Minibinder variants against an MmcQ-like protein

The target is an MmcQ-like protein: MQRTALIDYLAQLPEADSSFPFGPEAEVFKVSGKMFALVAHYNGEWRITLKGTPVDNIFLCEQFTGIIPGYHMNKQHWITVSLEQDVNASMICDLAKQSYTLVVSKLPKGERTRLQMLE

The starting binder: SEEMEWVIEIIMILIKNPLTFSELRGLKNEEKIERLERIIKISSEVIEEYKGKDPEIADELREFKRRLEELLKEARAAQ

Co-folded model of the target and the binder:
Amino acid sequence: MQRTALIDYLAQLPEADSSFPFGPEAEVFKVSGKMFALVAHYNGEWRITLKGTPVDNIFLCEQFTGIIPGYHMNKQHWITVSLEQDVNASMICDLAKQSYTLVVSKLPKGERTRLQMLE
Amino acid sequence: SEEMEWVIEIIMILIKNPLTFSELRGLKNEEKIERLERIIKISSEVIEEYKGKDPEIADELREFKRRLEELLKEARAAQ
């Protein structure tokens, strides 16, 4: 998947905000102050780190070479997806939307309700 | 905290990237200093969070921070 197409998709999610806390190598996407996606270049390729449920994450890591658990963090809730291996663009976008939706679902009720109305 | 979890994920990405220091050295000096100061500050916060939780991660971060501080000294001396 092209990195710029992914960035454009993420930027279109309701009230998605991005920053480069460590420089251009890593772009962090947040909604209401909570990260839902990290787009970074390492190990010679572009990757996106996304939140998911532990059950979904286990199956995804087993089914795709291009999906691994998050490195030194809550490996049950975070996966890293290669933009350059066996996961197609449609699936990367679906996983990114699922991460966004999961993060929004955990926000305080007022903020959650407001964001869900914008979808 | 969940925010601290993904912050350390980013820092570990930087630690594992073999080009991190060469890319930092390649920055214009003013940008280099600004970015080093920011990464060092965040690394210190993560070290404090993880020293009682995961000493091995805290040790990796201390070594990374030490290398950043050396580069920061070099960059400041070049001004």

All structures and outcomes here are computed predictions, and none has been measured.

Is binding predicted to survive Ile8Leu/Glu9Ser in the starting binder? Yes, and it improves greatly, making this the best design so far. Binder position 8 shifts from target Met73 to His72. Binder Ser9 keeps the glutamate's hydrogen bond to the target's Tyr71 backbone, gives up the one to His72 and rests against Met73. A small, neutral side chain may fit this target loop better, but neither change can take the credit alone.

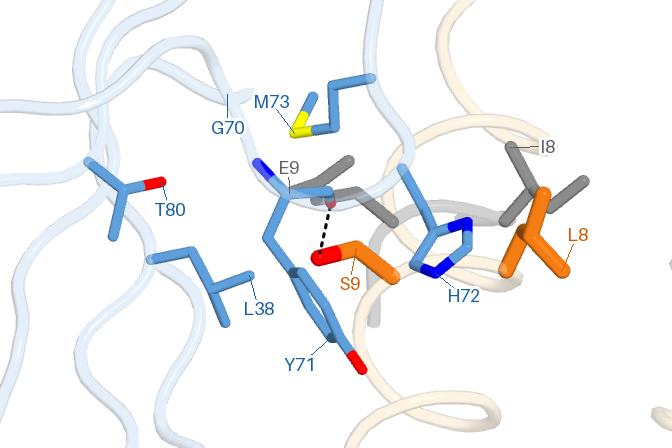
Ile8Leu/Glu9Ser near target Tyr71, His72 and Met73, with old side chains gray, new ones orange and target residues blue. In every panel, a dashed line is a polar contact in that particular model; only those that persist from model to model count as bonds in the text.

Is the Ser9Glu/Met12Glu variant expected to keep, gain or lose binding? It is likely to lose binding relative to the best design so far. Binder Glu9 hydrogen-bonds to the backbone of target His72 instead of Tyr71, and binder positions 12 and 13 both stop packing against Tyr71. Two added carboxylates may be poor partners for this aromatic patch, and Ser9 and Met12 stay.

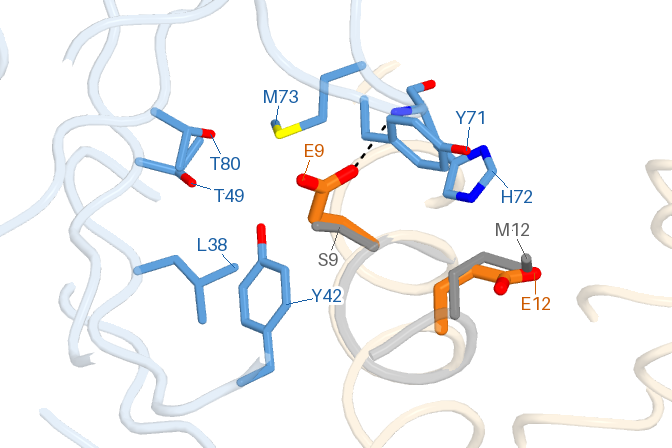
Ser9Glu/Met12Glu beside target Leu38, Tyr71, His72 and Met73.

Would Arg38Gln be considered an affinity-maturing change? No, it erodes predicted affinity and is dropped. At this site in the binder's third helix, arginine and glutamine both hydrogen-bond to the backbone of target Pro21. The side chain becomes shorter and loses its charge, but the contacts do not explain the decline.

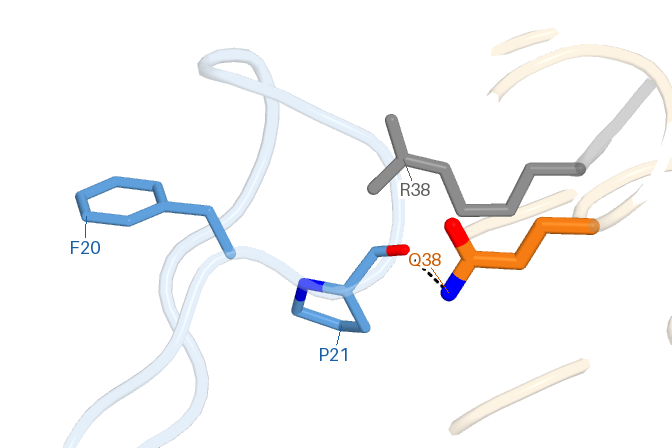
Arg38Gln beside target Phe20 and Pro21.

Does Lys16Ile/Ile39Val weaken or strengthen the binder's grip? It weakens the modelled grip sharply. In the best design so far, Lys16 of the first helix only grazes target Tyr71, while Ile39 of the third lies against target Phe22. The variant cannot be placed reliably on the target, so its contacts are unknown and the two effects cannot be separated.

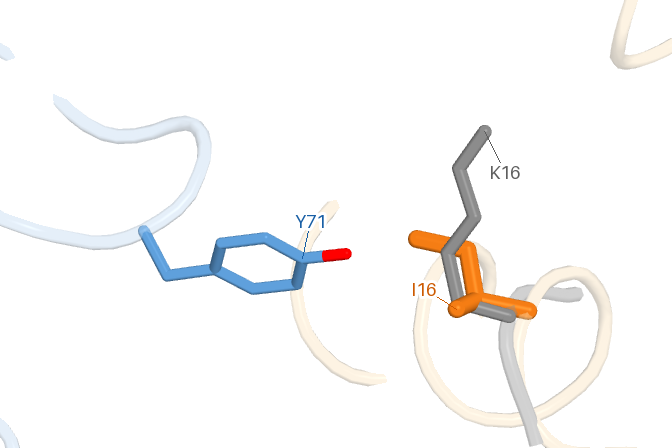
Lys16Ile near target Tyr71, with the variant overlaid on the earlier design's pose.

Is the Glu5Gln variant predicted to strengthen or weaken binding? Neither; predicted binding stays about the same, and Glu5 remains. In the binder's first helix, glutamine preserves the packing against target Met73 and the hydrogen bond to the Asn74 backbone, though it packs less against Asn74. The negative charge seems dispensable when length and polarity are retained.

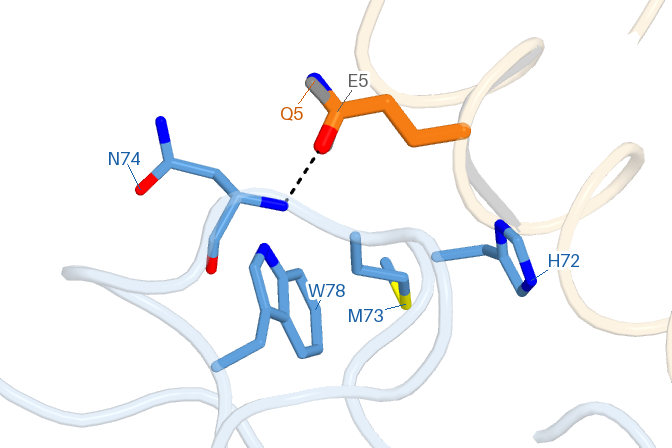
Glu5Gln beside target Met73 and Asn74.

What is the predicted consequence of Ile11Arg/Ile13Val for target engagement? Probably much weaker engagement. These first-helix isoleucines cover aromatic residues, binder Ile11 meeting target Phe22 and binder Ile13 meeting target Tyr42 and Tyr71. The variant yields no trustworthy arrangement of the complex. Adding a charge at one hydrophobic contact and trimming the other could both contribute.

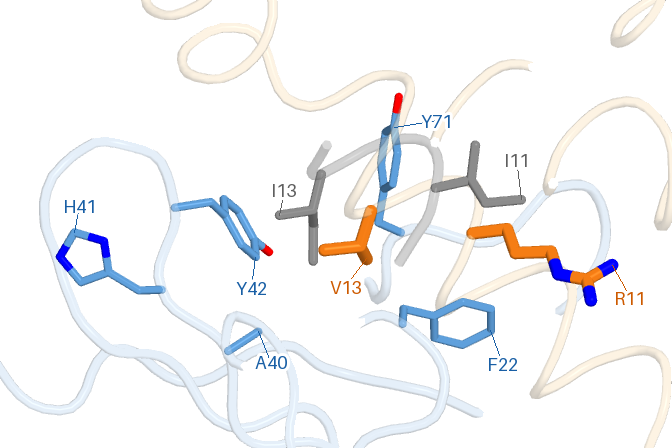
Ile11Arg/Ile13Val with target Phe22, Tyr42 and Tyr71.

Does binding survive Glu5Val/Ile42Leu intact? No, it is predicted to weaken greatly. Binder Val5 still touches target Met73 but loses the packing and hydrogen bond with Asn74, and binder Glu2 comes away from target Trp78. In the third helix, Leu42 meets target Phe22 as isoleucine does. The visible losses cluster around position 5, although the leucine may share the blame.

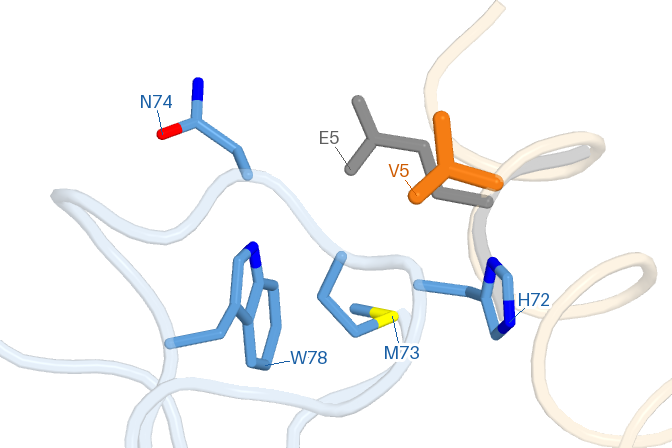
Glu5Val beside target Met73, Asn74 and Trp78.

Should the Trp6Glu/Arg38Val variant be expected to keep, gain or lose binding? A large loss is expected. Binder Trp6 normally spreads across target Val28, Lys30, Met35 and Met73, and binder Arg38 bonds to the target's Pro21 backbone. No dependable placement emerges for the variant. Plausibly, glutamate cannot replace the broad indole surface, while valine has no side-chain group for the hydrogen bond.

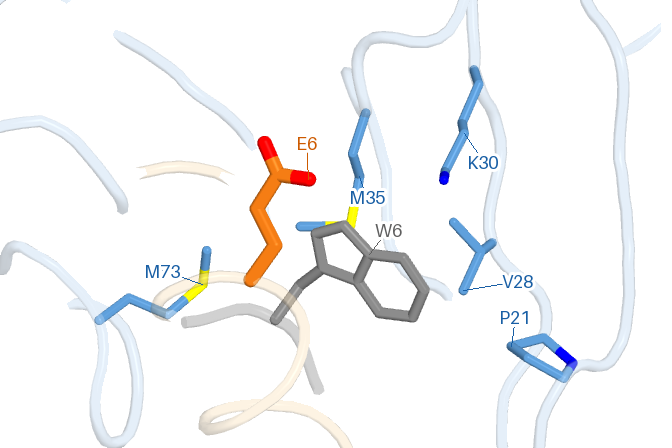
Trp6Glu among target Val28, Lys30, Met35 and Met73.

Would Ile13Tyr/Arg38Trp count as affinity maturation? No, computed affinity falls steeply. Large rings replace the binder's isoleucine against target Tyr42 and Tyr71 and its arginine at the backbone of target Pro21. Crowding is a possible cause, but the variant's position on the target is too uncertain to show it.

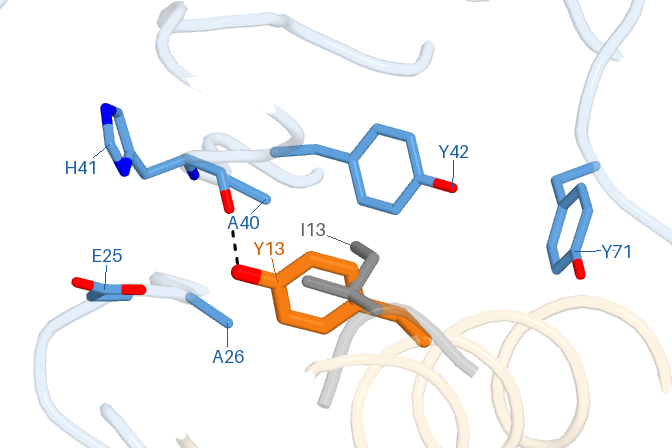
Ile13Tyr near target Ala40, Tyr42 and Tyr71.

Does Val7Lys/Ser9Asp loosen or tighten the grip on the target? It loosens the predicted grip, and the pair is set aside. Binder Lys7 lies against target Phe22, as valine does. Binder Asp9 trades serine's contacts with target Tyr71 and Met73 for hydrogen bonds and packing with His72, while binder Ile13 loses Tyr71. The new bonds may not repay what is lost along that loop.

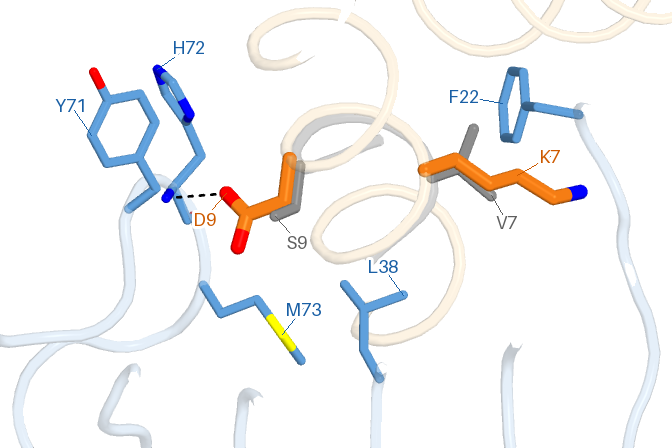
Val7Lys/Ser9Asp with target Phe22, Tyr71, His72 and Met73.

Is Glu5Asp/Arg35Gln predicted to strengthen or weaken binding? It is predicted to weaken it greatly. Binder Asp5 loses the bond to the target's Asn74 backbone and only skims His72 and Met73. In the third helix, Gln35 hardly reaches target Phe22 and Gly23, whereas arginine packs against both and bonds to the Phe22 backbone. Binder Arg38 also loses its bond to target Pro21. Both replacements may simply be too short.

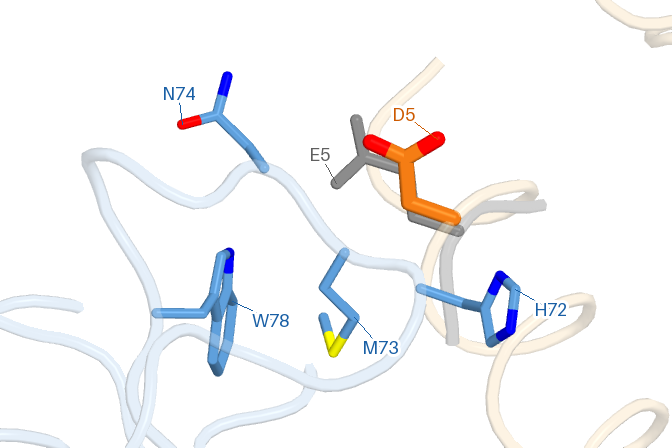
Glu5Asp beside target His72, Met73 and Asn74.

What would Lys16Val/Arg35Leu do to target engagement? Much weaker engagement is predicted. Binder Lys16 has only a glancing contact with target Tyr71, but binder Arg35 sits against target Phe22 and Gly23 with a backbone hydrogen bond that leucine's side chain cannot supply. That loss may matter, though the variant has no reliable modelled complex in which to check it.

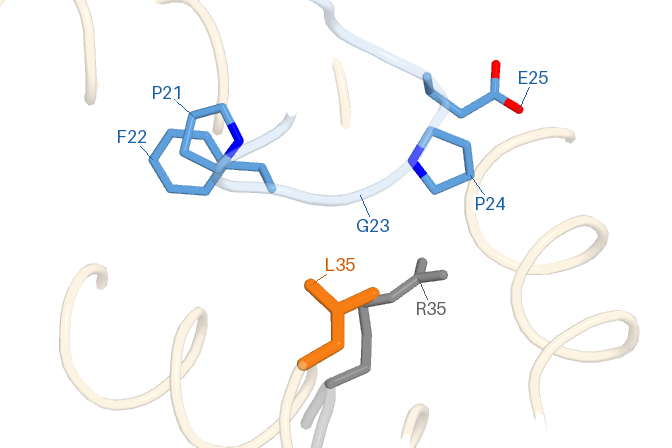
Arg35Leu beside target Phe22, Gly23 and Glu25.

Does binding survive Glu2Ser/Lys51Glu intact? Yes, predicted binding is about level, and the best design so far stands. Binder Ser2 gives up the glutamate's salt bridge to target Lys51 and its contact with Trp78, and binder Glu5 loses its bond to target Asn74. The binder's own position 51 makes no lasting target contact with either side chain. The salt bridge therefore appears dispensable.

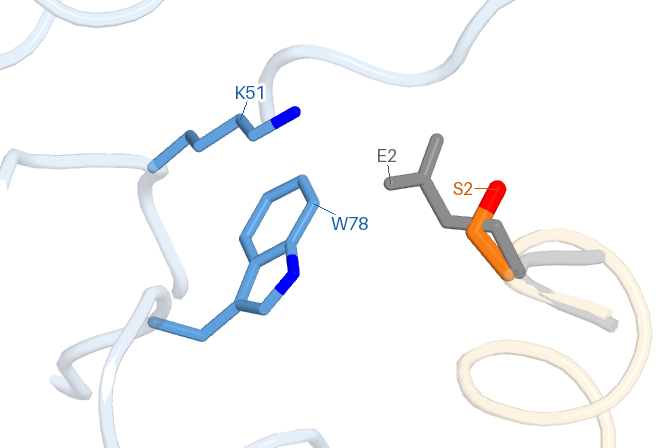
Glu2Ser near target Lys51 and Trp78.

Is Val7Lys alone expected to keep, gain or lose binding? It is expected to gain binding, and it becomes the best design so far. Binder position 7 touches target Phe22 before and after, and binder Glu2 loses target Trp78, so the contacts offer no clear reason. Lysine may lay its hydrocarbon stem against the ring while leaving its charge in water. The result points to Ser9Asp as the liability in the earlier pair.

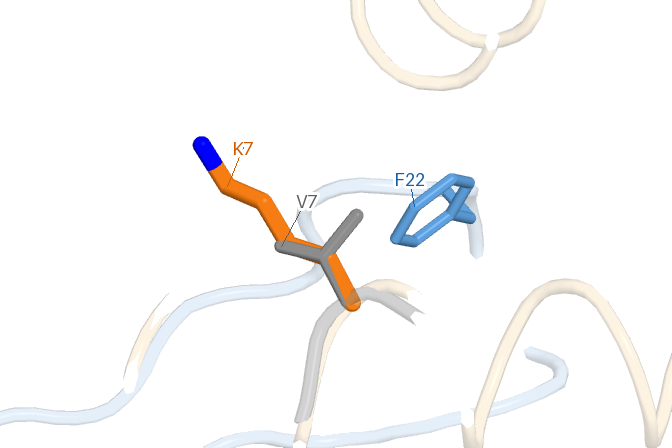
Val7Lys beside target Phe22.

Would Ile13Asn/Leu14Asn mature affinity? No, it severely erodes predicted affinity. Binder Asn13 keeps target Tyr42 and gains a hydrogen bond to the His41 backbone, but loses Tyr71. Binder Leu14 packs against target Phe22 and Glu25, whereas Asn14 merely brushes Glu25. Binder Trp6 also slips off target Lys30. One new polar bond seems a poor exchange for this much packing.

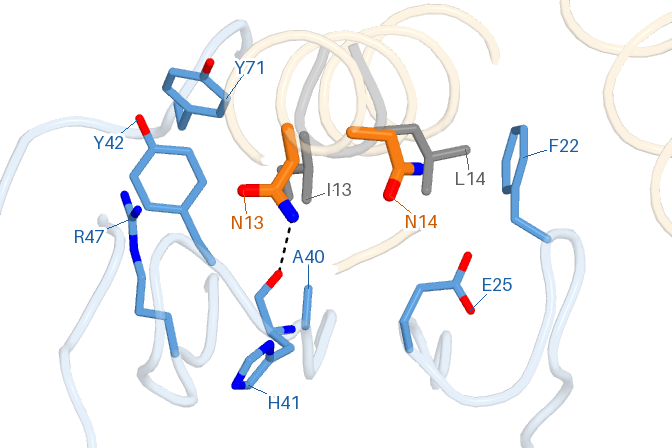
Ile13Asn/Leu14Asn with target Phe22, Glu25, His41, Tyr42 and Tyr71.

Does Lys7Glu/Ile10Val weaken or strengthen the binder's hold? It weakens the computed hold. Binder position 7 still meets target Phe22, and position 10 still meets target Phe22, Ala26 and Leu38, so no lost partner explains the result. Valine may fill the space less completely, or glutamate may be unwelcome near the target loop carrying Glu25.

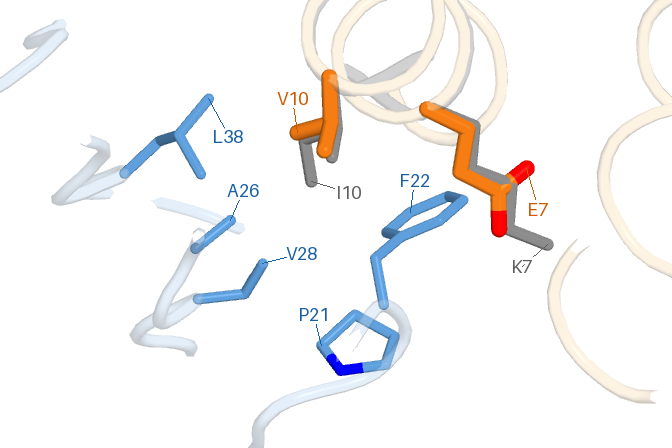
Lys7Glu/Ile10Val near target Phe22, Ala26 and Leu38.

Is Ile39Val alone predicted to strengthen or weaken binding? Neither; the prediction is essentially unchanged, and Ile39 stays. The binder's valine, one methyl group shorter, still lies against target Phe22. This casts suspicion on Lys16Ile in the earlier Lys16Ile/Ile39Val variant, although that binder lacks Lys7, and the faint contact of Lys16 does not explain such a large effect.

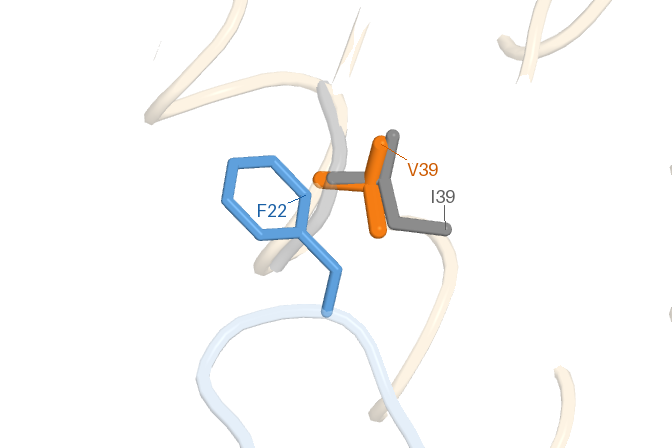
Ile39Val beside target Phe22.

What is the expected consequence of Ile13Phe/Arg38Phe for target engagement? Probably far weaker engagement. Binder Phe13 adds target Ala40 to the existing contacts with Tyr42 and Tyr71. Binder Phe38 settles against target Pro21 and Phe22, where arginine in the best design so far only grazes Phe20 and Pro21. Meanwhile, binder Arg35 loses a salt bridge to target Glu25. The rings touch more of the target, but their bulk may disturb the overall fit.

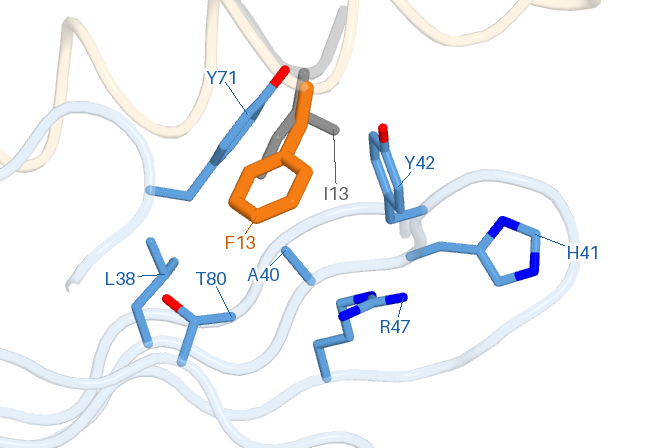
Ile13Phe among target Ala40, Tyr42 and Tyr71.

Does binding survive Glu23Arg/Ile42Gly? Yes, it is predicted to improve greatly, and both changes are kept. Glu23 in the binder's second helix sits close to target Glu25, and arginine removes that like-charge pairing while making little contact itself. Binder Gly42 gives up most of isoleucine's contact with target Phe22. Binder Leu14 also leaves Phe22, and binder Arg35 loses its salt bridge to Glu25. Relief of repulsion is a plausible cause, as is extra room for the target loop, but neither change is tested alone.

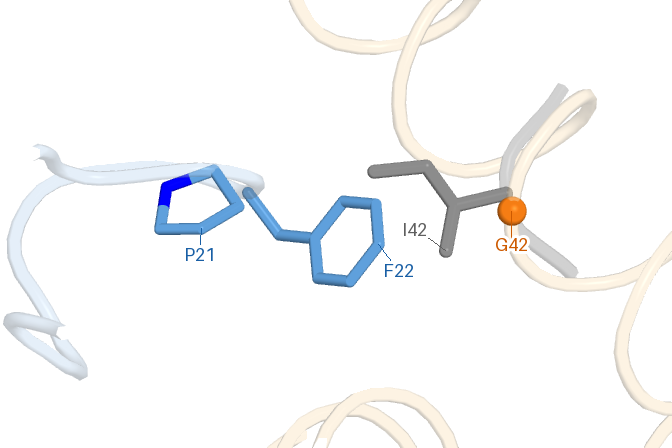
Ile42Gly beside target Pro21 and Phe22.

The best design overall carries Val7Lys/Ile8Leu/Glu9Ser/Glu23Arg/Ile42Gly and is predicted, with a confidently modelled interface, to bind far better than the start: SEEMEWKLSIIMILIKNPLTFSRLRGLKNEEKIERLERIIKGSSEVIEEYKGKDPEIADELREFKRRLEELLKEARAAQ

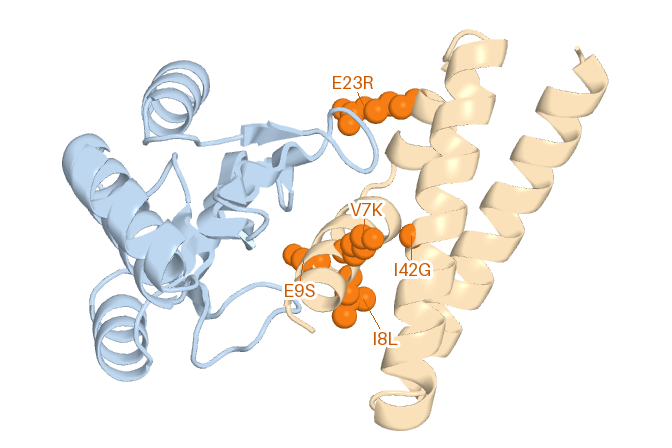
The final complex, with the target pale blue, the binder pale orange and side chains that differ from the start as orange spheres.

The predictions favor a binder whose first helix presents a largely hydrophobic face. Trp6 covers target Val28, Lys30 and Met35; Lys7, Ile10 and Ile11 meet target Phe22, joined by isoleucine or valine at binder position 39; and Leu8, Met12 and Ile13 together cover target His72, Tyr71 and Tyr42. Polar contacts go mainly to the target's loop backbones. Here the favored binder residues are a small, neutral serine at 9, glutamate or glutamine at 5, and long arginines at 35 and 38 beside the target's Phe22 loop. Binder Arg23 and Gly42 are favored as a pair, while the salt bridge from binder Glu2 appears optional.

The predictions argue against acidic residues at binder position 9 or near target Glu25, against shortening position 5, and against replacing Trp6, Lys16, Arg35 or Arg38. Smaller, polar and aromatic replacements for binder Ile13 all fare poorly. Most of these warnings come from paired changes, so they are less certain for any one position than the single-change preferences for Lys7 over valine and Arg38 over glutamine.